# Side-chain swaps in a minibinder against ribosomal protein uS17

An exposed tyrosine marks one end of the site studied here on small ribosomal subunit protein uS17 from the Parcubacteria group. A phenylalanine lies nearby, and beyond it runs a strand surface rich in valine, threonine and serine.

Target sequence: MEKTTRSQSFVGVVVKTAMKDTATVRVDRFVKNAKYKKYFVRSKKHLAHDPGNTAQVGDTVTIVSTRPISKLKHFKIVSRGDSSPRGVSSAIVE

Starting binder sequence: GEEEEEAEELRELREMLAKMEEYLAILQRQIEQFAGSDPEIAEDIMRQFRENVAIKREVEEEIAKA

Predicted complex (target, then binder):
Amino acid sequence: MEKTTRSQSFVGVVVKTAMKDTATVRVDRFVKNAKYKKYFVRSKKHLAHDPGNTAQVGDTVTIVSTRPISKLKHFKIVSRGDSSPRGVSSAIVE
Amino acid sequence: GEEEEEAEELRELREMLAKMEEYLAILQRQIEQFAGSDPEIAEDIMRQFRENVAIKREVEEEIAKA
């Protein structure tokens, strides 16, 4: 069965959550320029749908391309595991 | 000079390697997380993981030459 819809998944870090139901996720790519033997990091920011603004800045998330949610949002957050940010180990219990 | 340029290139390669190692660890966790629930997502991330491993090995070889 041939399908013209491509599903793309990216893993990135949330860098902004100021927008309503939206997280800005930075996805890094490691690129080799074959002609010049140079290696560099290319970063891209994606707007990902996050109902209720559950993502926090610094969270590592997986985003997946989806049917357009709005003109600018073609991604949604599909996983955050537990809501605890990594790097904070002692402040979980209340 | 040439010594400064070589030192800067080595620094950049080491920074790149550190970033790649961190990112690969993150990718591996996501692969494990999705392998049971969303195999297509896990497979897509696994392909990205392999591509990054290939680049990482080349970066490691460049560092080893210096």
């Amino acid at each position: 069965m041939e399908k013209t819809t491509r599903s793309q998944s990216f893993v990135g870090v949330v860098v902004k959550t100021a927008m309503k139901d939206t997280a800005t996720v930075r996805v890094d790519r490691f690129v080799k320029n074959a002609k010049y033997k140079k290696y560099f990091v290319r970063s891209k920011k994606h707007l990902a749908h996050d109902p209720g603004n559950t993502a926090q800045v610094g969270d590592t998330v997986t985003i997946v391309s989806t049917r357009p949610i709005s003109k600018l949002k073609h991604f949604k957050i599909v996983s955050r595991g537990d809501s605890s940010p990594r790097g904070v180990s002692s402040a979980i219990v209340e | 000079g040439e010594e400064e340029e070589e030192a800067e290139e080595l620094r950049e390669l080491r920074e790149m390697l550190a970033k790649m190692e961190e990112y690969l660890a993150i990718l591996q966790r996501q692969i494990e997380q999705f392998a049971g629930s969303d195999p297509e997502i896990a497979e897509d991330i696994m392909r990205q993981f392999r591509e990054n491993v290939a680049i990482k090995r080349e970066v490691e070889e460049e560092i080893a030459k210096a």

The 66-residue binder lays two helices against these strands. All structures and binding outcomes below come from computation, not measurement. Each trial applies its swaps to the template, meaning the best design so far, and is judged against it. Swapped residues always belong to the binder, and the residues they contact belong to the target.

Trial 1. The swaps are K19R and L27A in helix 1 and I55Y and E58R in helix 2. K19 rests on target F30, L27 on V11 and I55 on Y39, while E58 pairs with K32 and hydrogen-bonds to Y39. With these changes, predicted affinity falls, and the starting design remains the template. The variant cannot be placed reliably, but arginine may repel target K32, and alanine may leave V11 uncovered.

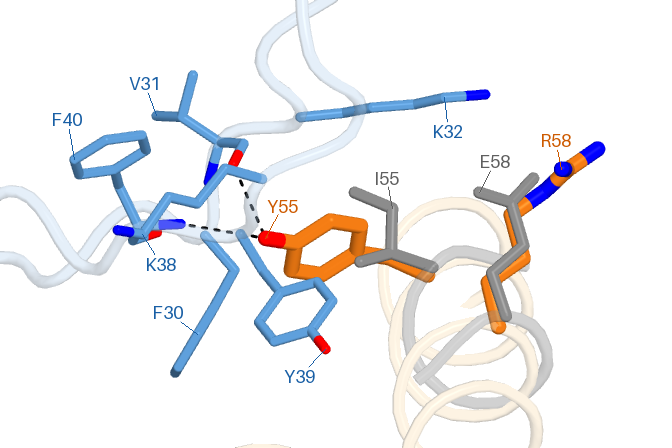
I55Y and E58R near target K32 and Y39, with old side chains gray, new ones orange and target residues blue. These views use one predicted model apiece and draw its polar contacts as dashes; the text follows the consensus of the predictions, so the two can differ.

Trial 2. Y23Q, F34Y, I41Y and N52Y are combined. Y23 touches target F30 and hydrogen-bonds to the V11 backbone, F34 covers T62, V78 and S79, I41 meets V64, and N52 grazes F30. The set greatly weakens predicted binding and is dropped. No dependable arrangement emerges, perhaps because three new tyrosines crowd the binding face.

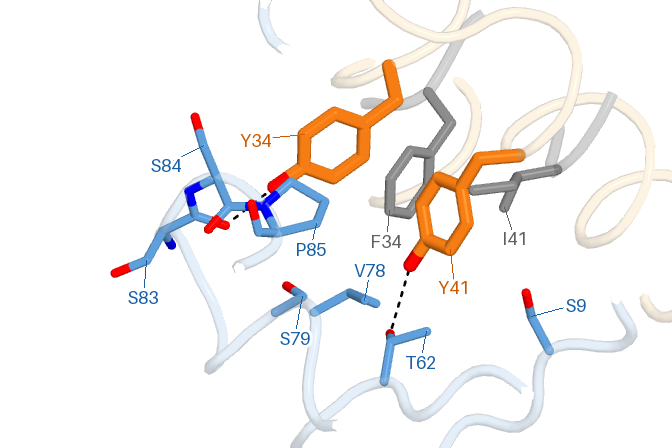
I41Y and F34Y with target S9, T62, V78 and S79.

Trial 3. M16F and I26M alter helix 1, where M16 lies against target F30, Y39, F40 and V41, and I26 only just reaches V11 and T60. Where both are made, computed affinity climbs, and the variant becomes the template. F16 keeps the same partners, while M26 settles across V11, G12, V13 and T60. An aromatic ring among aromatics and a longer reach toward the valines probably outweigh the hydrogen bonds lost by binder Y23 and Q33, although neither swap is tested alone.

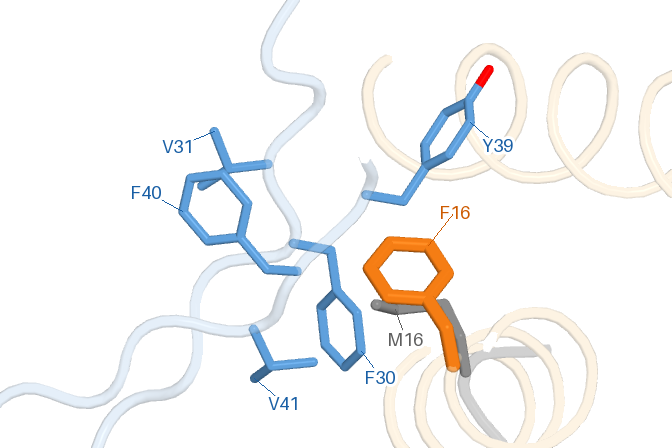
M16F with target F30, Y39, F40 and V41.

Trial 4. The swaps are M20Q, Q30K, S37A and E62L. M20 touches target F30, Q30 touches V11 and hydrogen-bonds to T62, S37 has no lasting partner, and E62 brushes Y39. The modeled complex suggests little change in binding, so the template stands. Q20 retains F30, L62 leans on Y39, and K30 lies along V11, T60 and V61, bonding to the T60 backbone. These contacts may offset the lost bond to T62.

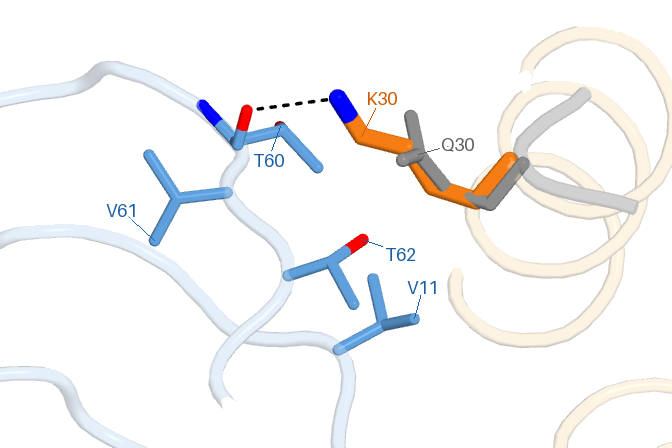
Q30K with target V11, T60, V61 and T62.

Trial 5. M20I, R29Q, Q33I and E61R are made together. M20 contacts target F30, R29 skims T60, Q33 rests on R80, and E61 makes no consistent contact. The predicted verdict is beneficial, and all four enter the template. I20 and I33 keep the same partners, while Q29 and R61 have no steady ones. Binder R47 no longer sits near target R6, which may ease repulsion, but the contacts otherwise explain little.

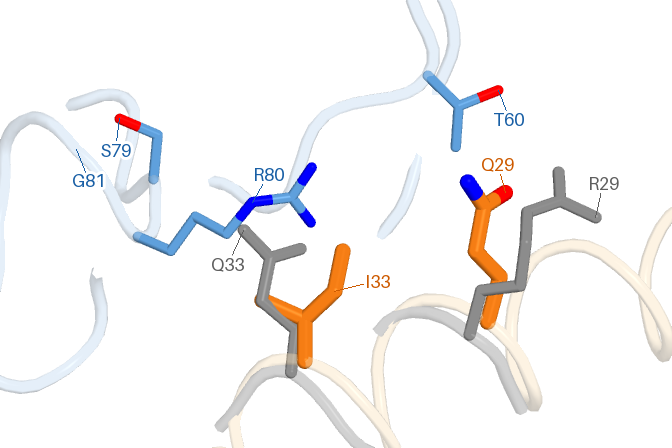
Q33I and R29Q with target T60, S79, R80 and G81.

Trial 6. The swaps are E2P, F34L, E62D and A66L. F34 covers target T62, V78 and S79, E62 grazes Y39, and loop residues E2 and A66 lack stable contacts. The prediction is an improvement, and all four are carried forward. L34 keeps T62 and S79, and D62 hydrogen-bonds to Y39. Binder Q30 and E58 add backbone-mediated bonds with T60 and Y39, respectively. The smaller leucine may let the helices seat more closely.

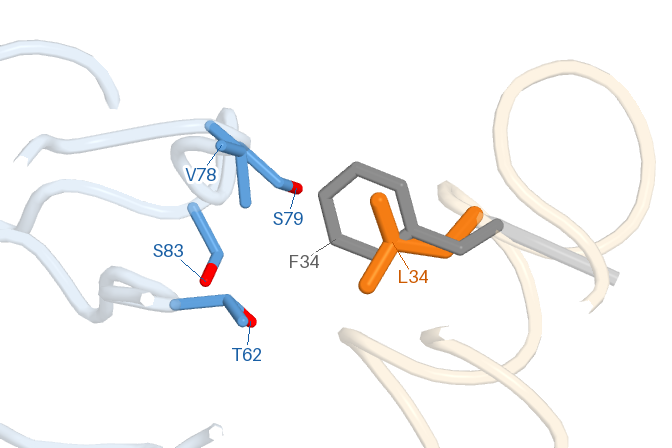
F34L with target T62, V78 and S79.

Trial 7. K19Y, Y23R, L27K and I45W change the middle of the interface. K19 and Y23 flank target F30, L27 meets V11, and I45 meets V11 and T62. So modified, the binder's predicted affinity falls sharply, and the template is kept. No trustworthy complex results. Positive charges and a bulky tryptophan probably suit the nonpolar surface around V11 poorly.

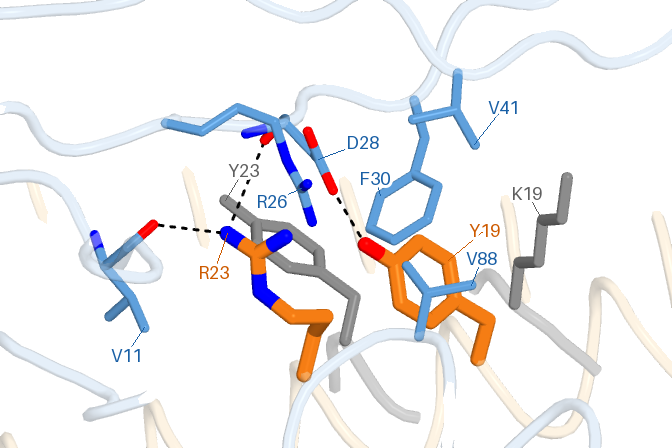
K19Y and Y23R with target V11, D28, F30 and V41.

Trial 8. Q28A replaces a residue with no regular partner, and V59D one that rests on target Y39. The pair has essentially no effect on predicted binding and is not adopted. D59 still lies against Y39 and adds a backbone hydrogen bond, while A28 brushes target I92 and binder F49 packs against it. Position 59 may be exposed enough to tolerate a charge.

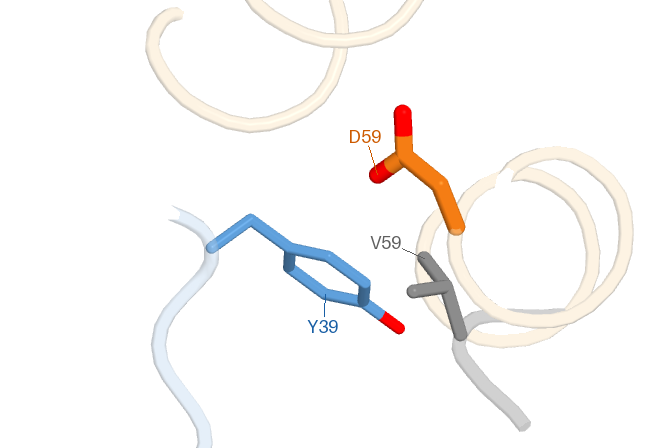
V59D with target Y39.

Trial 9. D44N and I45L are neighbors in helix 2, where D44 hydrogen-bonds to target S9 and I45 touches V11 and T62. Where these are made, computed affinity is roughly preserved, and the template is unchanged. N44 keeps the S9 bond, L45 keeps V11 but not T62, and binder Q29 bonds to the target D82 backbone. Both replacements seem similar enough to do the original jobs.

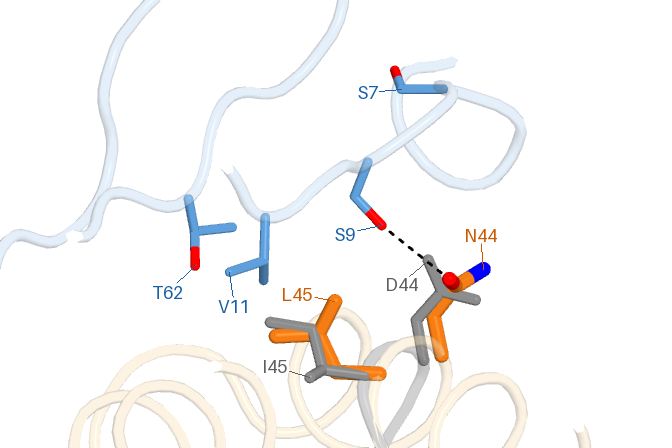
I45L and D44N with target S9, V11 and T62.

Trial 10. The swaps are F16M, I20D, D44F and E58M. F16 sits against target F30, Y39, F40 and V41, I20 touches F30, D44 bonds to S9, and E58 engages K32 and Y39. The modeled complex suggests looser binding, so none is retained. M16 and D20 keep their partners, but F44 cannot hydrogen-bond through its side chain, and M58 loses the K32 salt bridge. These losses, plus a carboxylate against F30, may outweigh new hydrogen bonds elsewhere.

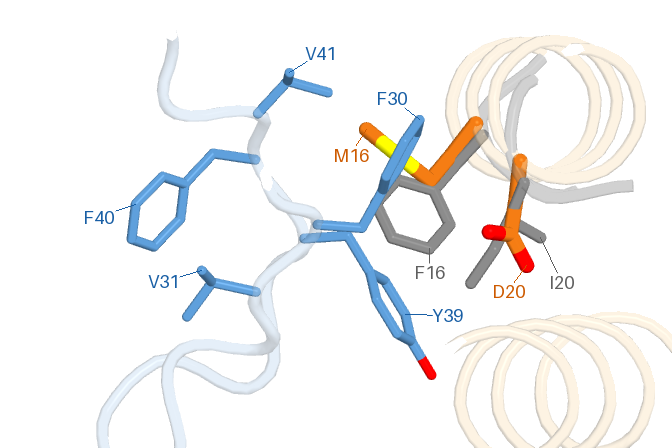
F16M and I20D with target F30, Y39, F40 and V41.

Trial 11. E12K, F16S, K19S and Q29I all lie in helix 1. E12 grazes target K38, F16 fills the aromatic patch around F30 and Y39, K19 touches F30, and Q29 skims T60, G81 and D82. The predicted verdict is strongly detrimental, and the template stands. S19 still meets F30 and I29 disengages, while S16 scarcely reaches Y39 and K12 approaches the like-charged K38. Emptying the patch is a likely cause, possibly compounded by repulsion.

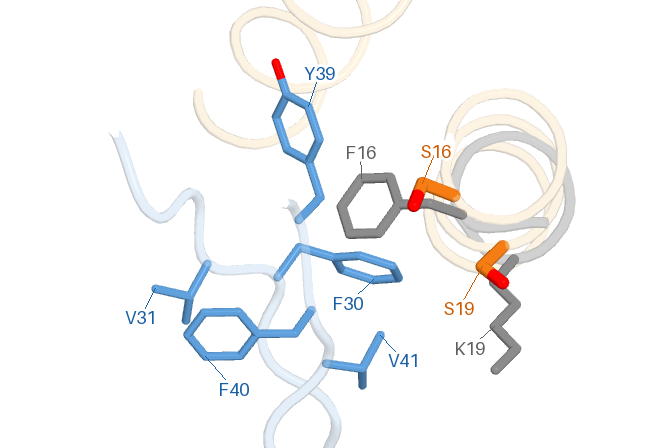
F16S and K19S with target F30, Y39, F40 and V41.

Trial 12. F16I, I20F, Y23F and D62M are combined. F16 occupies the aromatic patch, I20 and Y23 contact target F30, and D62 hydrogen-bonds to Y39. The prediction is a large impairment, and the swaps are discarded. F20 and F23 retain F30, but I16 reaches only Y39 and F40, M62 touches Y39 without bonding, and binder L13 loses Y39. A short, branched residue at position 16 apparently cannot span the patch, though the other swaps may contribute.

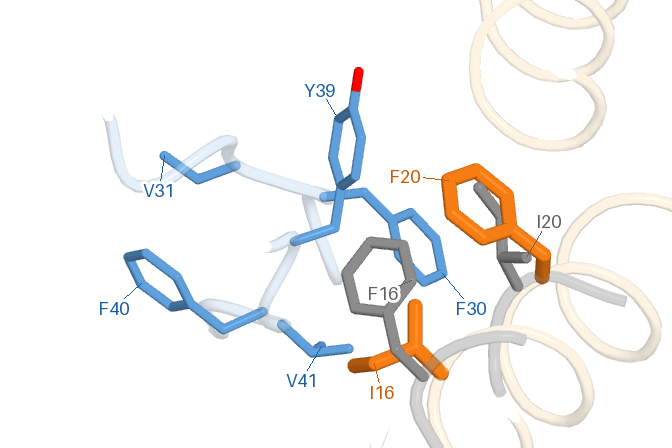
F16I and I20F with target F30, Y39, F40 and V41.

Trial 13. The swaps are L34F and I45L. L34 lies on target T62 and S79, and I45 on V11 and T62. With this pair, predicted affinity falls, leaving the template in place. F34 regains V78 and L45 meets S9 and V11, but binder Q30 loses V61 and its bond to the T60 backbone. Because I45L is tolerated in trial 9, the larger ring is the likelier cause, perhaps by holding Q30 away from the strand.

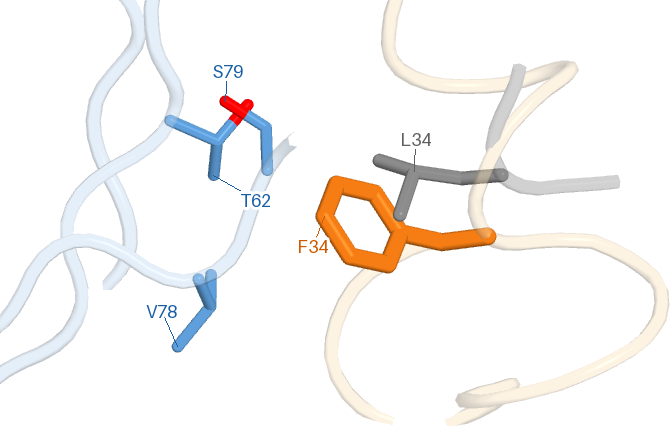
L34F with target T62, V78 and S79.

Trial 14. F16D, Q48F, N52L and E58D are introduced. F16 spans the aromatic patch, Q48 bonds to the target S9 backbone, N52 brushes F30, and E58 engages K32 and Y39. The combination greatly weakens predicted binding and is set aside. D16 and F48 hardly reach the target, and binder L13 and D62 lose their holds on Y39. L52 packs against F30, D58 keeps the salt bridge and binder Y23 gains hydrogen bonds, but these probably cannot repay the vacated patch and lost S9 bond.

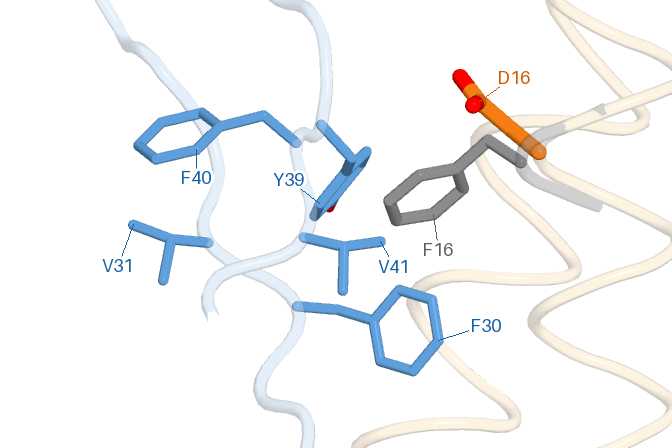
F16D with target F30, Y39, F40 and V41.

Trial 15. Y23H changes a residue resting on target F30, and D44N one bonded to S9. Where both are made, expected affinity stays about level, and the template is kept. H23 and N44 preserve those contacts, while binder I33 and S37 pick up target S90 and I92. A smaller ring appears sufficient at position 23, and the S9 bond seems not to require a charge.

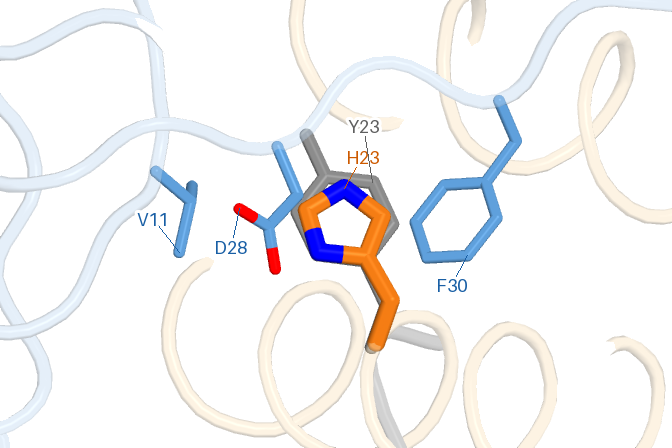
Y23H with target V11, D28 and F30.

Trial 16. The swaps are K19F, I20L, I33Y and V59W. K19 and I20 touch target F30, I33 skims S79, R80 and G81, and V59 meets Y39. The modeled complex suggests much looser binding, and the template stands. F19 spreads over D28, F30 and V41, Y33 covers R80 and G81, and L20 and W59 keep their partners. However, binder I55 loses Y39, and E58 loses its backbone bond there. Added bulk may disturb the fit around Y39, though the contacts do not fully explain so large a drop.

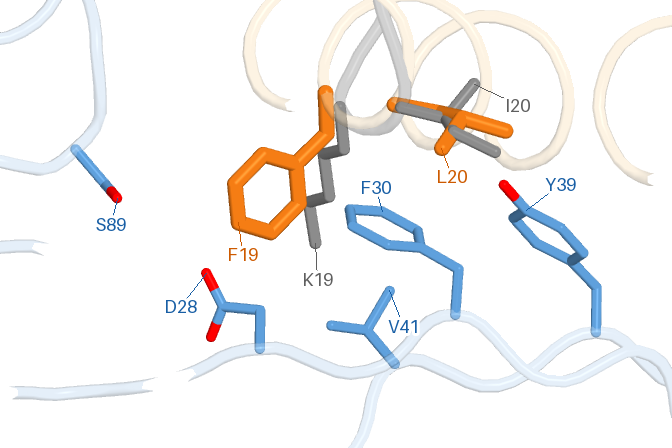
K19F and I20L with target D28, F30, Y39 and V41.

Trial 17. Q30L, I41M, I45Y and N52W are made together. Q30 hydrogen-bonds to target T60, T62 and S79, I41 meets V64, I45 touches V11 and T62, and N52 grazes F30. The predicted verdict is severely detrimental, so nothing is carried forward. The variant has no reliable placement. Leucine cannot reproduce the glutamine's hydrogen bonds, and the large rings may push helix 2 off the strands.

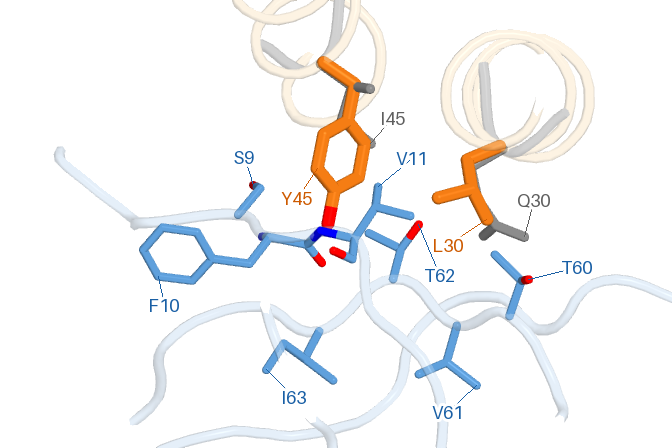
Q30L and I45Y, overlaid on the template's pose, with target S9, V11, T60 and T62.

Trial 18. The swaps are I20A, I33P, D44E and N52T. I20 rests on target F30, I33 skims S79 through G81, D44 bonds to S9, and N52 brushes F30. The prediction is an impairment, and the template is retained. A20 and T52 touch F30, E44 bonds to the S9 backbone, and P33 grazes S79. Binder Q30 and E58 lose backbone-mediated bonds with T60 and Y39. Proline may distort helix 1, and alanine offers F30 less surface.

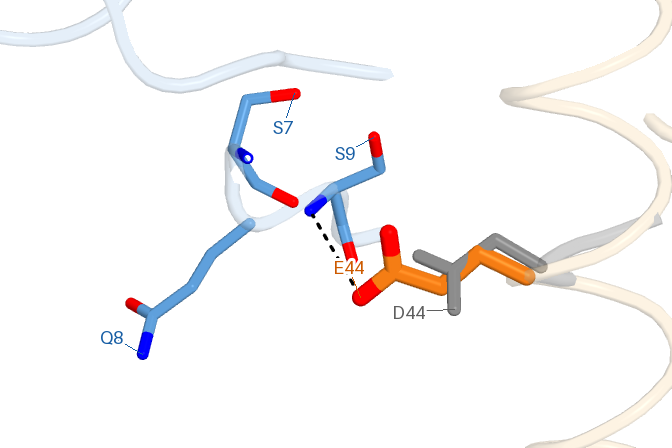
D44E with target S7, Q8 and S9.

The best design is the template from trial 6, which is predicted to bind far better than the start. It carries E2P, M16F, M20I, I26M, R29Q, Q33I, F34L, E61R, E62D and A66L.

Final binder sequence: GPEEEEAEELRELREFLAKIEEYLAMLQQQIEILAGSDPEIAEDIMRQFRENVAIKREVERDIAKL

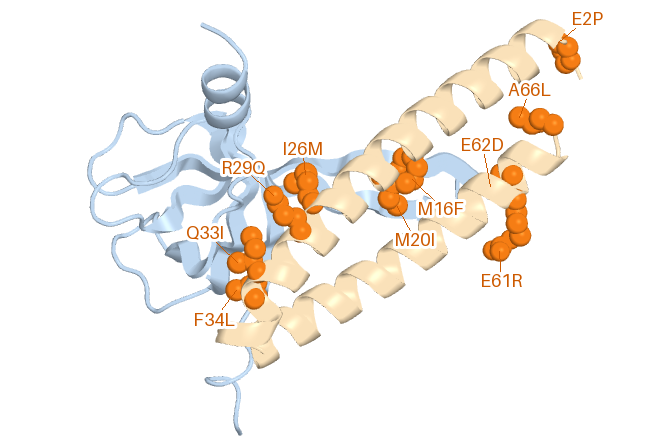
The final complex, with the target pale blue, the binder pale orange and side chains that differ from the start as orange spheres.

The predictions favor a binder that covers two target surfaces with closely fitted side chains. At the aromatic patch around target F30 and Y39, they favor phenylalanine at binder position 16, supported by K19, I20 and a ring such as tyrosine or histidine at 23. Binder L13, I55 and V59 surround Y39, while acidic residues at 58 and 62 pair with target K32 and hydrogen-bond to Y39.

On the strands around target V11 and T62, they favor methionine at binder position 26, aliphatic residues at 27, 41 and 45, and leucine over phenylalanine at 34. Position 30 suits a long hydrogen-bonding side chain, and polar residues at 44 and 48 engage target S9.

The predictions disfavor short or branched residues at position 16, positive charge at 23 and 27, loss of the acid at 58, proline at 33, and large rings at 19, 45, 52 or 59. Because every trial combines swaps, these preferences are inferences, best supported where several variants agree, as at position 16.